The target is a DUF3343 domain-containing protein from an unclassified Bacillota bacterium, possibly just one domain of it.

Target sequence: MFSYLFTFRSQTAAQSGRRILYEAGLWTQLRRAPQEVSSLGCTWGVYVEGADGVHAAQLLRAWSSPVSGAYRVHPNGFLEKAQL

Starting antibody Fv: VH: DVQLQESGPSLVKPSQTLSLTCSVTGDSVSDQFWSWIRKFPGNRLEYMGYVEFDGNTYYNPSLKSRISITRDTSKNQYYLDLNSVTTEDTATYYCANGPLYYWGQGTLVTVSA VL: DIVLTQSPATLSVTPGNSVSLSCRASQSVDVFLHWYQQKSHESPRLLIKAATMLQSGIPSRFSGSGSGTDFTLSINSVETEDFGMYFCQQSGGSNKTFGGGTKLEIK

A model of the two together, with the target as the first chain:
Amino acid sequence: MFSYLFTFRSQTAAQSGRRILYEAGLWTQLRRAPQEVSSLGCTWGVYVEGADGVHAAQLLRAWSSPVSGAYRVHPNGFLEKAQL
Amino acid sequence: DVQLQESGPSLVKPSQTLSLTCSVTGDSVSDQFWSWIRKFPGNRLEYMGYVEFDGNTYYNPSLKSRISITRDTSKNQYYLDLNSVTTEDTATYYCANGPLYYWGQGTLVTVSA
Amino acid sequence: DIVLTQSPATLSVTPGNSVSLSCRASQSVDVFLHWYQQKSHESPRLLIKAATMLQSGIPSRFSGSGSGTDFTLSINSVETEDFGMYFCQQSGGSNKTFGGGTKLEIK
């Protein structure tokens, strides 16, 4: 089962996005984004379980969260760009 | 899986401080939001407050002068202190994660002389 | 504080029939309204988050609708394990609050 990763250009943006998802009842993890999707700096990621990924994307868009990228995270760690 | 368990006294005298511990397994206390909730006799639920990943807290305004929520990341625990209790504070106390998805089993605390 | 008013206070239903439980907020909470079930001597169990999102592991006979101030939890074809207390909870305001609950009991 895969999860979803939403990336942000700063920790502050990632924490703001995470708060939107928290208020909607989603369980998430905040970590530094993997190197292969880090855009030359401190890219941060909010991980969401697969069942909630589509809803998370909708919520983040609805509240104008500055998501920089969205990825499906496969069990082997492979990141597949997601069109959410 | 995340598991939460409340511990502390079941009986507290009026005017004392009610102190409870929530022990967390399956996730780090320092990385998440953690809440306290209580249920009064008669099935009324009250959200008491939370501590978030950076240590900032939110407290229900009705409790703000009496409540403190703290954490100890080395023990993976967080705590509730409620000062100056009265019999009106008799309730079942729950710890839960921030979005209230994972709950502890609850612990009944009776405030009685 | 945002007051959540649940109705009815008690709902008697024969298993197999469908029911709807109401939660009304005194101010808009947008979609930040959640539904919990609590059976005797158990902790609350999350059923629906953000008004309409079914929680993983919850049977599909549960559904939620509404936004703003008027919200509904629907249970299609009630089963015997569904009896108990149901609470709504809002996170749209700074002070999170619960409704007074609806007791679902066998008719």

The site centres on a target helix bearing Arg18, Arg19, Tyr22, Glu23 and Ala24, and the stretch from Gly25 to Thr28 that follows it. Nearby lie Glu49, Asp52 and another helix bearing His55, Leu59 and Trp63.

Antibody residues are marked heavy or light and numbered sequentially along each chain. All structures and outcomes here come from computation, and none has been checked by experiment.

## Round 1

Problem: How do heavy Pro99→Trp in CDR-H3 and light Phe32→His in CDR-L1 fare together?

Solution: The pair ranks far lower than the start, which remains the current lead. Heavy Pro99 packs against target Tyr22, Gly25 and Trp27, and light Phe32 against target Glu23, Ala24 and Trp63. The variant has no reliable pose. Crowding by tryptophan or histidine's polarity could each be responsible.

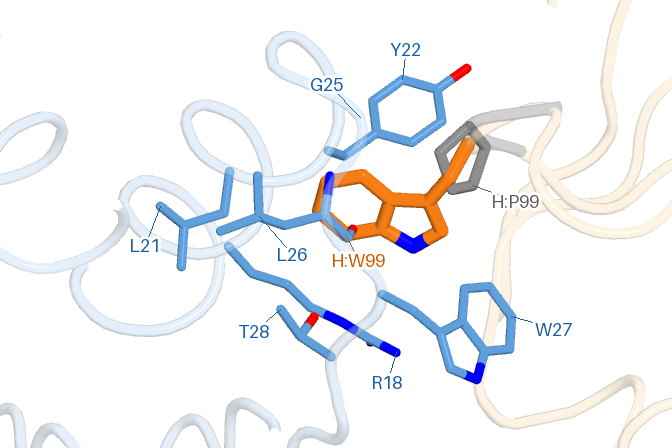
Heavy Pro99→Trp overlaid on the earlier pose near target Tyr22 and Trp27, with the old side chain gray, the new orange and target residues blue. Only one of the repeated predictions is pictured each time, with dashes for its possible hydrogen bonds; the discussion ignores those that don't recur across predictions.

## Round 2

Problem: What follows from heavy Glu52→Leu in CDR-H2 with light Phe32→Arg?

Solution: Predicted affinity falls sharply, and the pose becomes uncertain. Leucine cannot keep heavy Glu52's salt bridge to target Arg19, while arginine replaces a packing ring with a flexible, charged chain. Their effects cannot be separated.

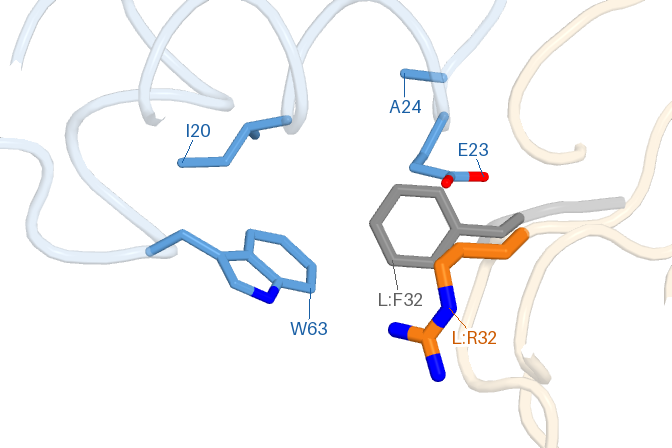
Light Phe32→Arg overlaid on the earlier pose, with target Glu23, Ala24 and Trp63.

## Round 3

Problem: What does light Phe32→Tyr do alone?

Solution: It ranks far lower, with no dependable pose. Tyrosine adds only a hydroxyl, which suggests that the space beside target Ala24 and Trp63 tolerates little extra length or polarity.

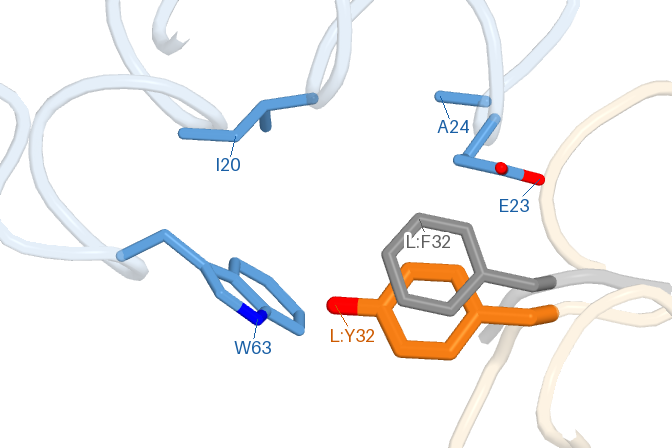
Light Phe32→Tyr overlaid on the earlier pose, with target Ile20, Ala24 and Trp63.

## Round 4

Problem: How does heavy Tyr102→Lys in CDR-H3 combine with light Lys49→Arg in the framework?

Solution: The design ranks lower, and its placement is uncertain. Heavy Tyr102 lies against target Trp27. Light Lys49 packs on target Gly25 and Leu26 and forms a salt bridge with Asp52. Losing the ring or fitting arginine's broader tip might explain the drop.

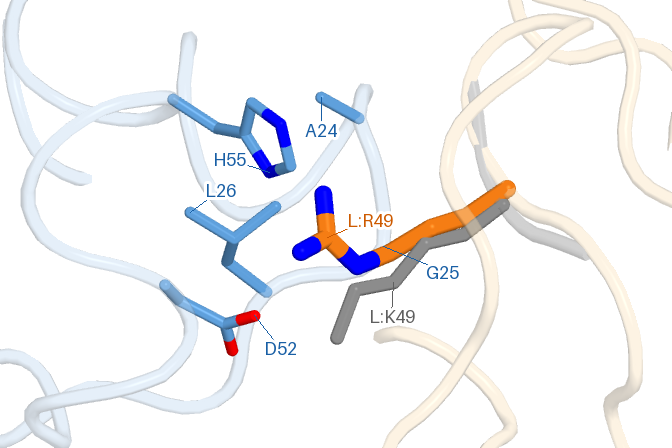
Light Lys49→Arg overlaid on the earlier pose, with target Gly25, Leu26 and Asp52.

## Round 5

Problem: What is the effect of heavy Pro99→Leu?

Solution: Predicted affinity falls steeply, and no convincing pose emerges. Like tryptophan, leucine is hydrophobic but bulkier than proline and leaves the backbone freer. The surface around target Gly25 probably suits proline's compact, loop-stiffening ring.

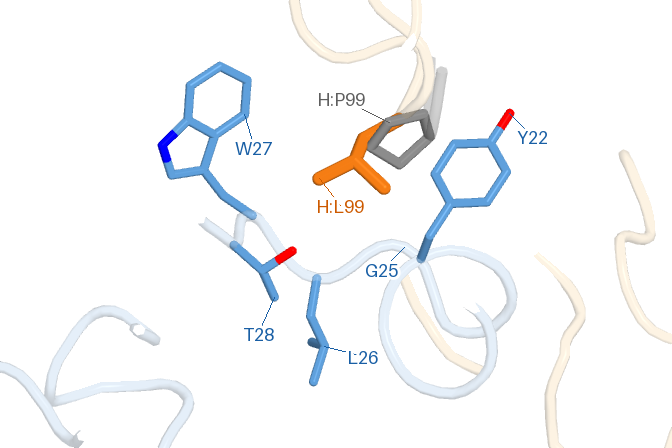
Heavy Pro99→Leu, with target Tyr22, Gly25 and Trp27.

## Round 6

Problem: Where do heavy Asp27→Gly in CDR-H1 and light Asp30→Glu in CDR-L1 leave the design?

Solution: It ranks about level, so the lead is unchanged. Heavy Asp27 only grazes target Trp27 and Gln29, and glycine makes no lasting contact. Light Asp30 packs on target Trp63, which glutamate merely brushes. These contacts seem peripheral, though opposing effects could cancel.

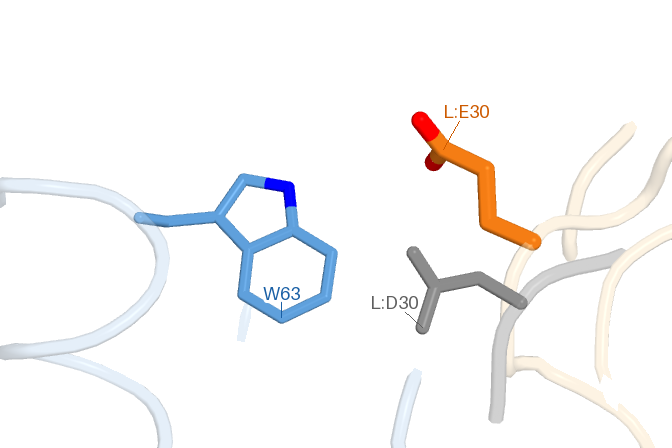
Light Asp30→Glu, with target Trp63.

## Round 7

Problem: What happens with light Val31→Lys in CDR-L1?

Solution: The variant ranks far lower and lacks a trustworthy pose. Valine has no persistent target contact here, so lost contacts do not explain it. A long, charged side chain may disturb the loop carrying light Phe32.

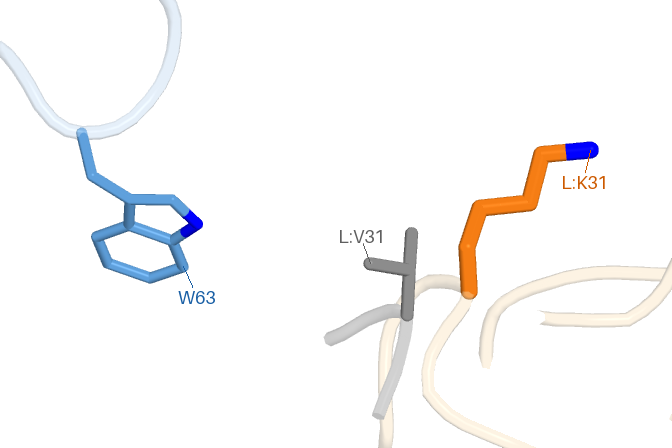
Light Val31→Lys, with target Trp63.

## Round 8

Problem: How does heavy Tyr50→Gln in CDR-H2 fare?

Solution: Predicted affinity rises sharply, and this becomes the current lead. The old ring hardly reaches target Tyr22, whereas glutamine hydrogen-bonds to it. A slimmer, flexible amide plausibly makes the better partner.

Other contacts shift too. Heavy Tyr101 takes over packing on target Trp27 from heavy Tyr102 and hydrogen-bonds to target Glu49. Light Met53 trades target Leu26 for Leu59.

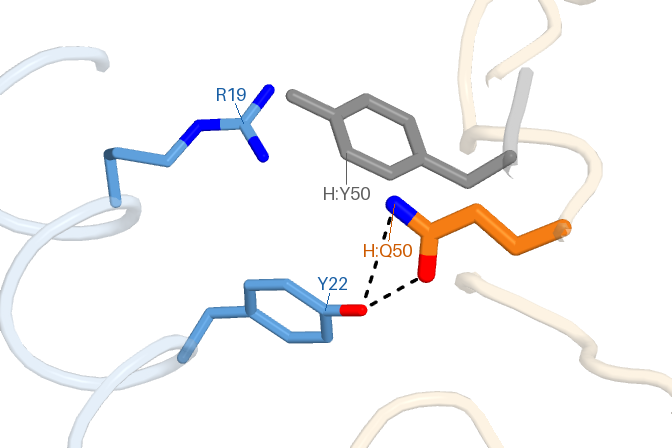
Heavy Tyr50→Gln, with target Arg19 and Tyr22.

## Round 9

Problem: What does light Phe32→Tyr do in this new background?

Solution: Again it ranks far lower, without a reliable pose. Phenylalanine still rests against target Glu23, Ala24 and Trp63, and the added hydroxyl appears just as unwelcome.

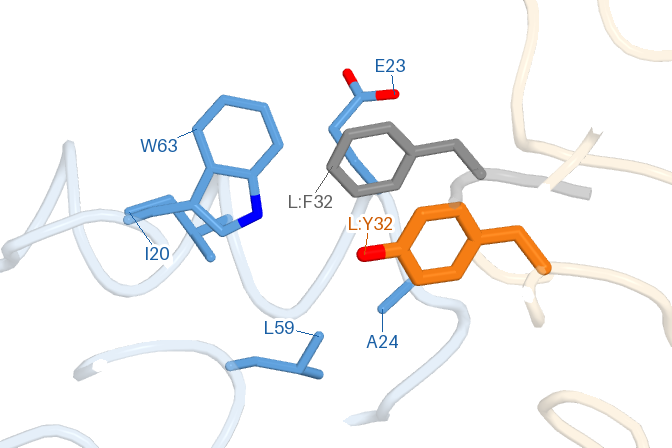
Light Phe32→Tyr, with target Ala24, Leu59 and Trp63.

## Round 10

Problem: What comes of heavy Asp27→Val with heavy Phe53→Tyr in CDR-H2?

Solution: The pair ranks higher and is carried forward. Heavy Phe53 only skims target Gln15 and Arg18 in the previous lead, while tyrosine packs on Arg18, a favorable pairing of ring and cation. Valine gives up aspartate's hydrogen bond to target Trp27, and heavy Gln32 loses its bond to target Arg18. The new packing may outweigh these losses, but neither edit is tested alone.

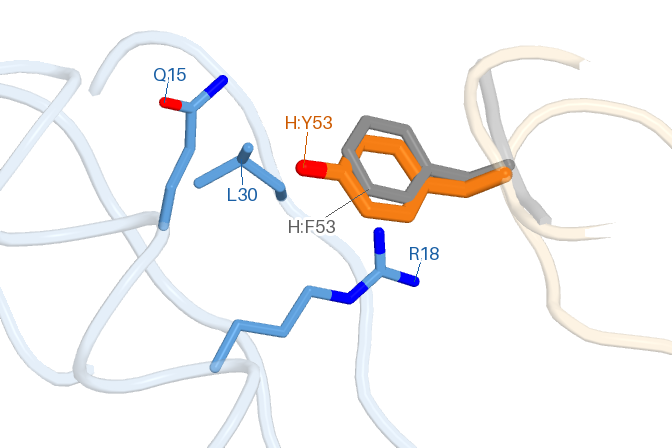
Heavy Phe53→Tyr, with target Gln15, Arg18 and Leu30.

## Round 11

Problem: What is the result of light Lys96→Ile in CDR-L3?

Solution: Predicted affinity falls a long way. Lysine touches target Tyr22 and Glu23 only lightly in the current lead, and isoleucine keeps no steady contact. Heavy Pro99 also loses its packing on target Tyr22. Lysine, which forms a salt bridge with target Glu23 in the starting design, may still supply useful charge and support neighboring contacts.

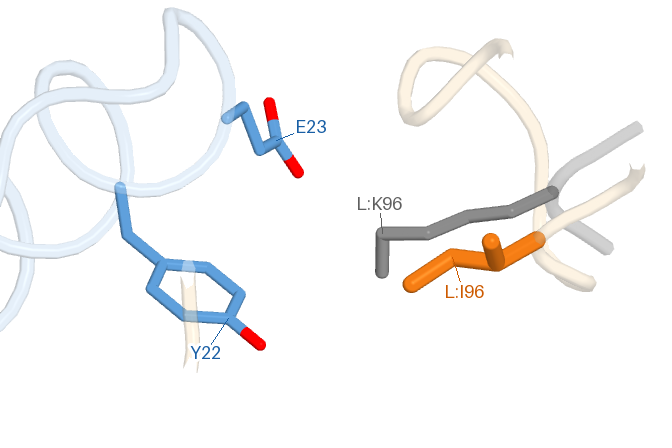
Light Lys96→Ile, with target Tyr22 and Glu23.

## Round 12

Problem: How does light Phe32→Ser compare?

Solution: It ranks far lower. Serine scarcely reaches target Glu23 and Ala24 and loses Trp63, as does light Asp30. Heavy Trp34 comes away from target Trp27. Heavy Tyr101 trades its bond to target Glu49 for contacts with Gly25 and Leu26, and heavy Gln32 regains target Arg18, apparently without compensating. Taken with tyrosine, this suggests a need for a nonpolar ring of phenylalanine's size.

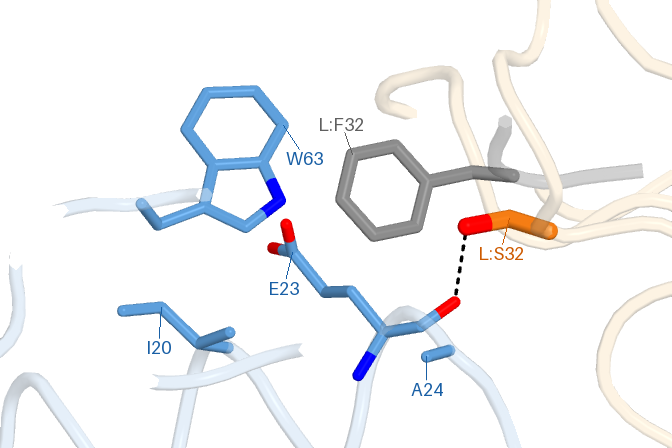
Light Phe32→Ser, with target Glu23, Ala24 and Trp63.

## Round 13

Problem: What do heavy Val27→Asp and heavy Gln32→Asn, both in CDR-H1, do together?

Solution: Predicted affinity falls markedly. Yet aspartate gains hydrogen bonds to target Trp27 and Gln29. Asparagine keeps glutamine's packing on target Trp27 and its bond to the Thr28 backbone, and adds a bond to Arg18. The contacts do not explain the drop, and extra hydrogen bonds evidently guarantee nothing.

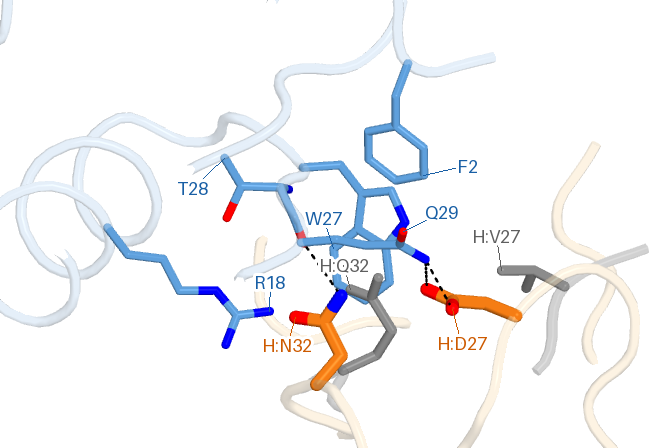
Heavy Gln32→Asn and Val27→Asp, with target Arg18, Trp27, Thr28 and Gln29.

## Round 14

Problem: What follows from heavy Tyr101→Arg in CDR-H3?

Solution: It ranks higher and becomes the current lead. Tyrosine packs on target Trp27 and Glu49 and hydrogen-bonds to the latter, while arginine only brushes Glu49. Direct contacts therefore do not account for the gain, though a positive charge near that acid may help.

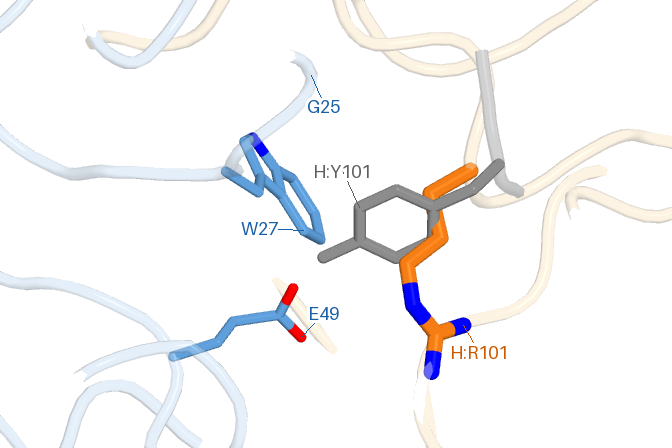
Heavy Tyr101→Arg, with target Gly25, Trp27 and Glu49.

## Round 15

Problem: What does light Ser91→Gly in CDR-L3 change?

Solution: Predicted affinity holds roughly steady, and the edit is not kept. Serine's hydrogen bond to the target Glu23 backbone disappears, along with heavy Glu52's salt bridge to target Arg19 and light Lys49's packing on target Gly25. Heavy Tyr102 gains packing on target Glu49. The lost contacts may be modest or offset.

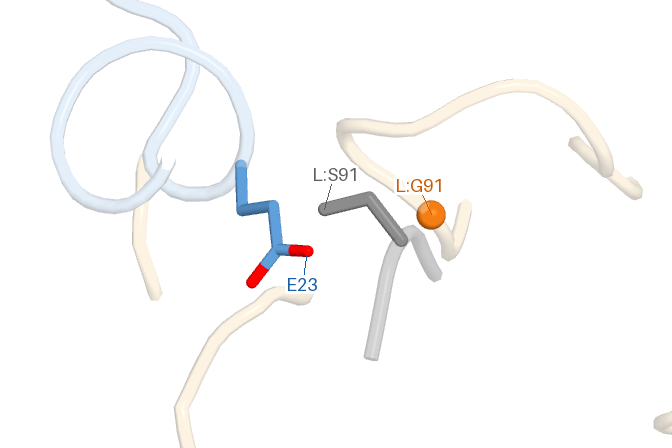
Light Ser91→Gly, with target Glu23.

## The final design

The best design is the lead from round 14, carrying heavy Asp27→Val, Tyr50→Gln, Phe53→Tyr and Tyr101→Arg. It ranks far higher than the start, and its interface is predicted with confidence.

Final sequence: VH: DVQLQESGPSLVKPSQTLSLTCSVTGVSVSDQFWSWIRKFPGNRLEYMGQVEYDGNTYYNPSLKSRISITRDTSKNQYYLDLNSVTTEDTATYYCANGPLRYWGQGTLVTVSA VL: DIVLTQSPATLSVTPGNSVSLSCRASQSVDVFLHWYQQKSHESPRLLIKAATMLQSGIPSRFSGSGSGTDFTLSINSVETEDFGMYFCQQSGGSNKTFGGGTKLEIK

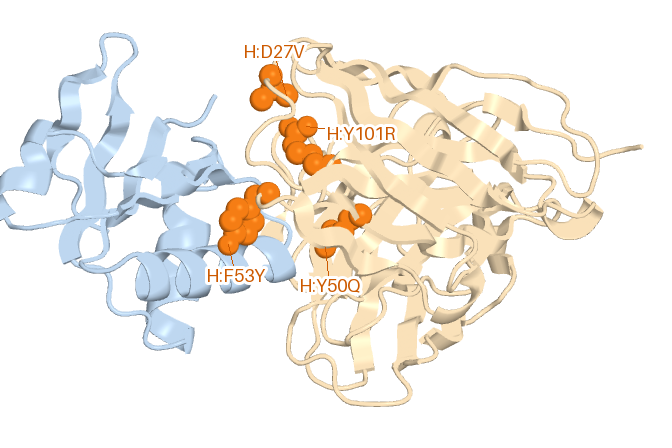
The final complex, with the target pale blue, the binder pale orange and side chains that differ from the start as orange spheres.

## What this target wants

The predictions favor close packing around target Tyr22 through Trp27. That means compact heavy Pro99 against Tyr22, Gly25 and Trp27, and nonpolar light Phe32 against Glu23, Ala24 and Trp63. Heavy Gln32, Trp34 and Tyr102 also surround target Trp27, although their separate contributions are untested.

Target Tyr22 favors polar partners too: heavy Gln50 and light Lys96 both hydrogen-bond to it in the final model. Target Arg18 appears to suit the ring of heavy Tyr53, and target Glu49 may prefer the positive charge of heavy Arg101 nearby. Heavy Glu52 and light Lys49 provide opposite charges for target Arg19 and Asp52.

The predictions argue against bulkier residues at heavy 99, tyrosine or serine at light 32, lysine at light 31 and isoleucine at light 96. They also discourage pairing heavy Asp27 with Asn32, however promising the extra hydrogen bonds look.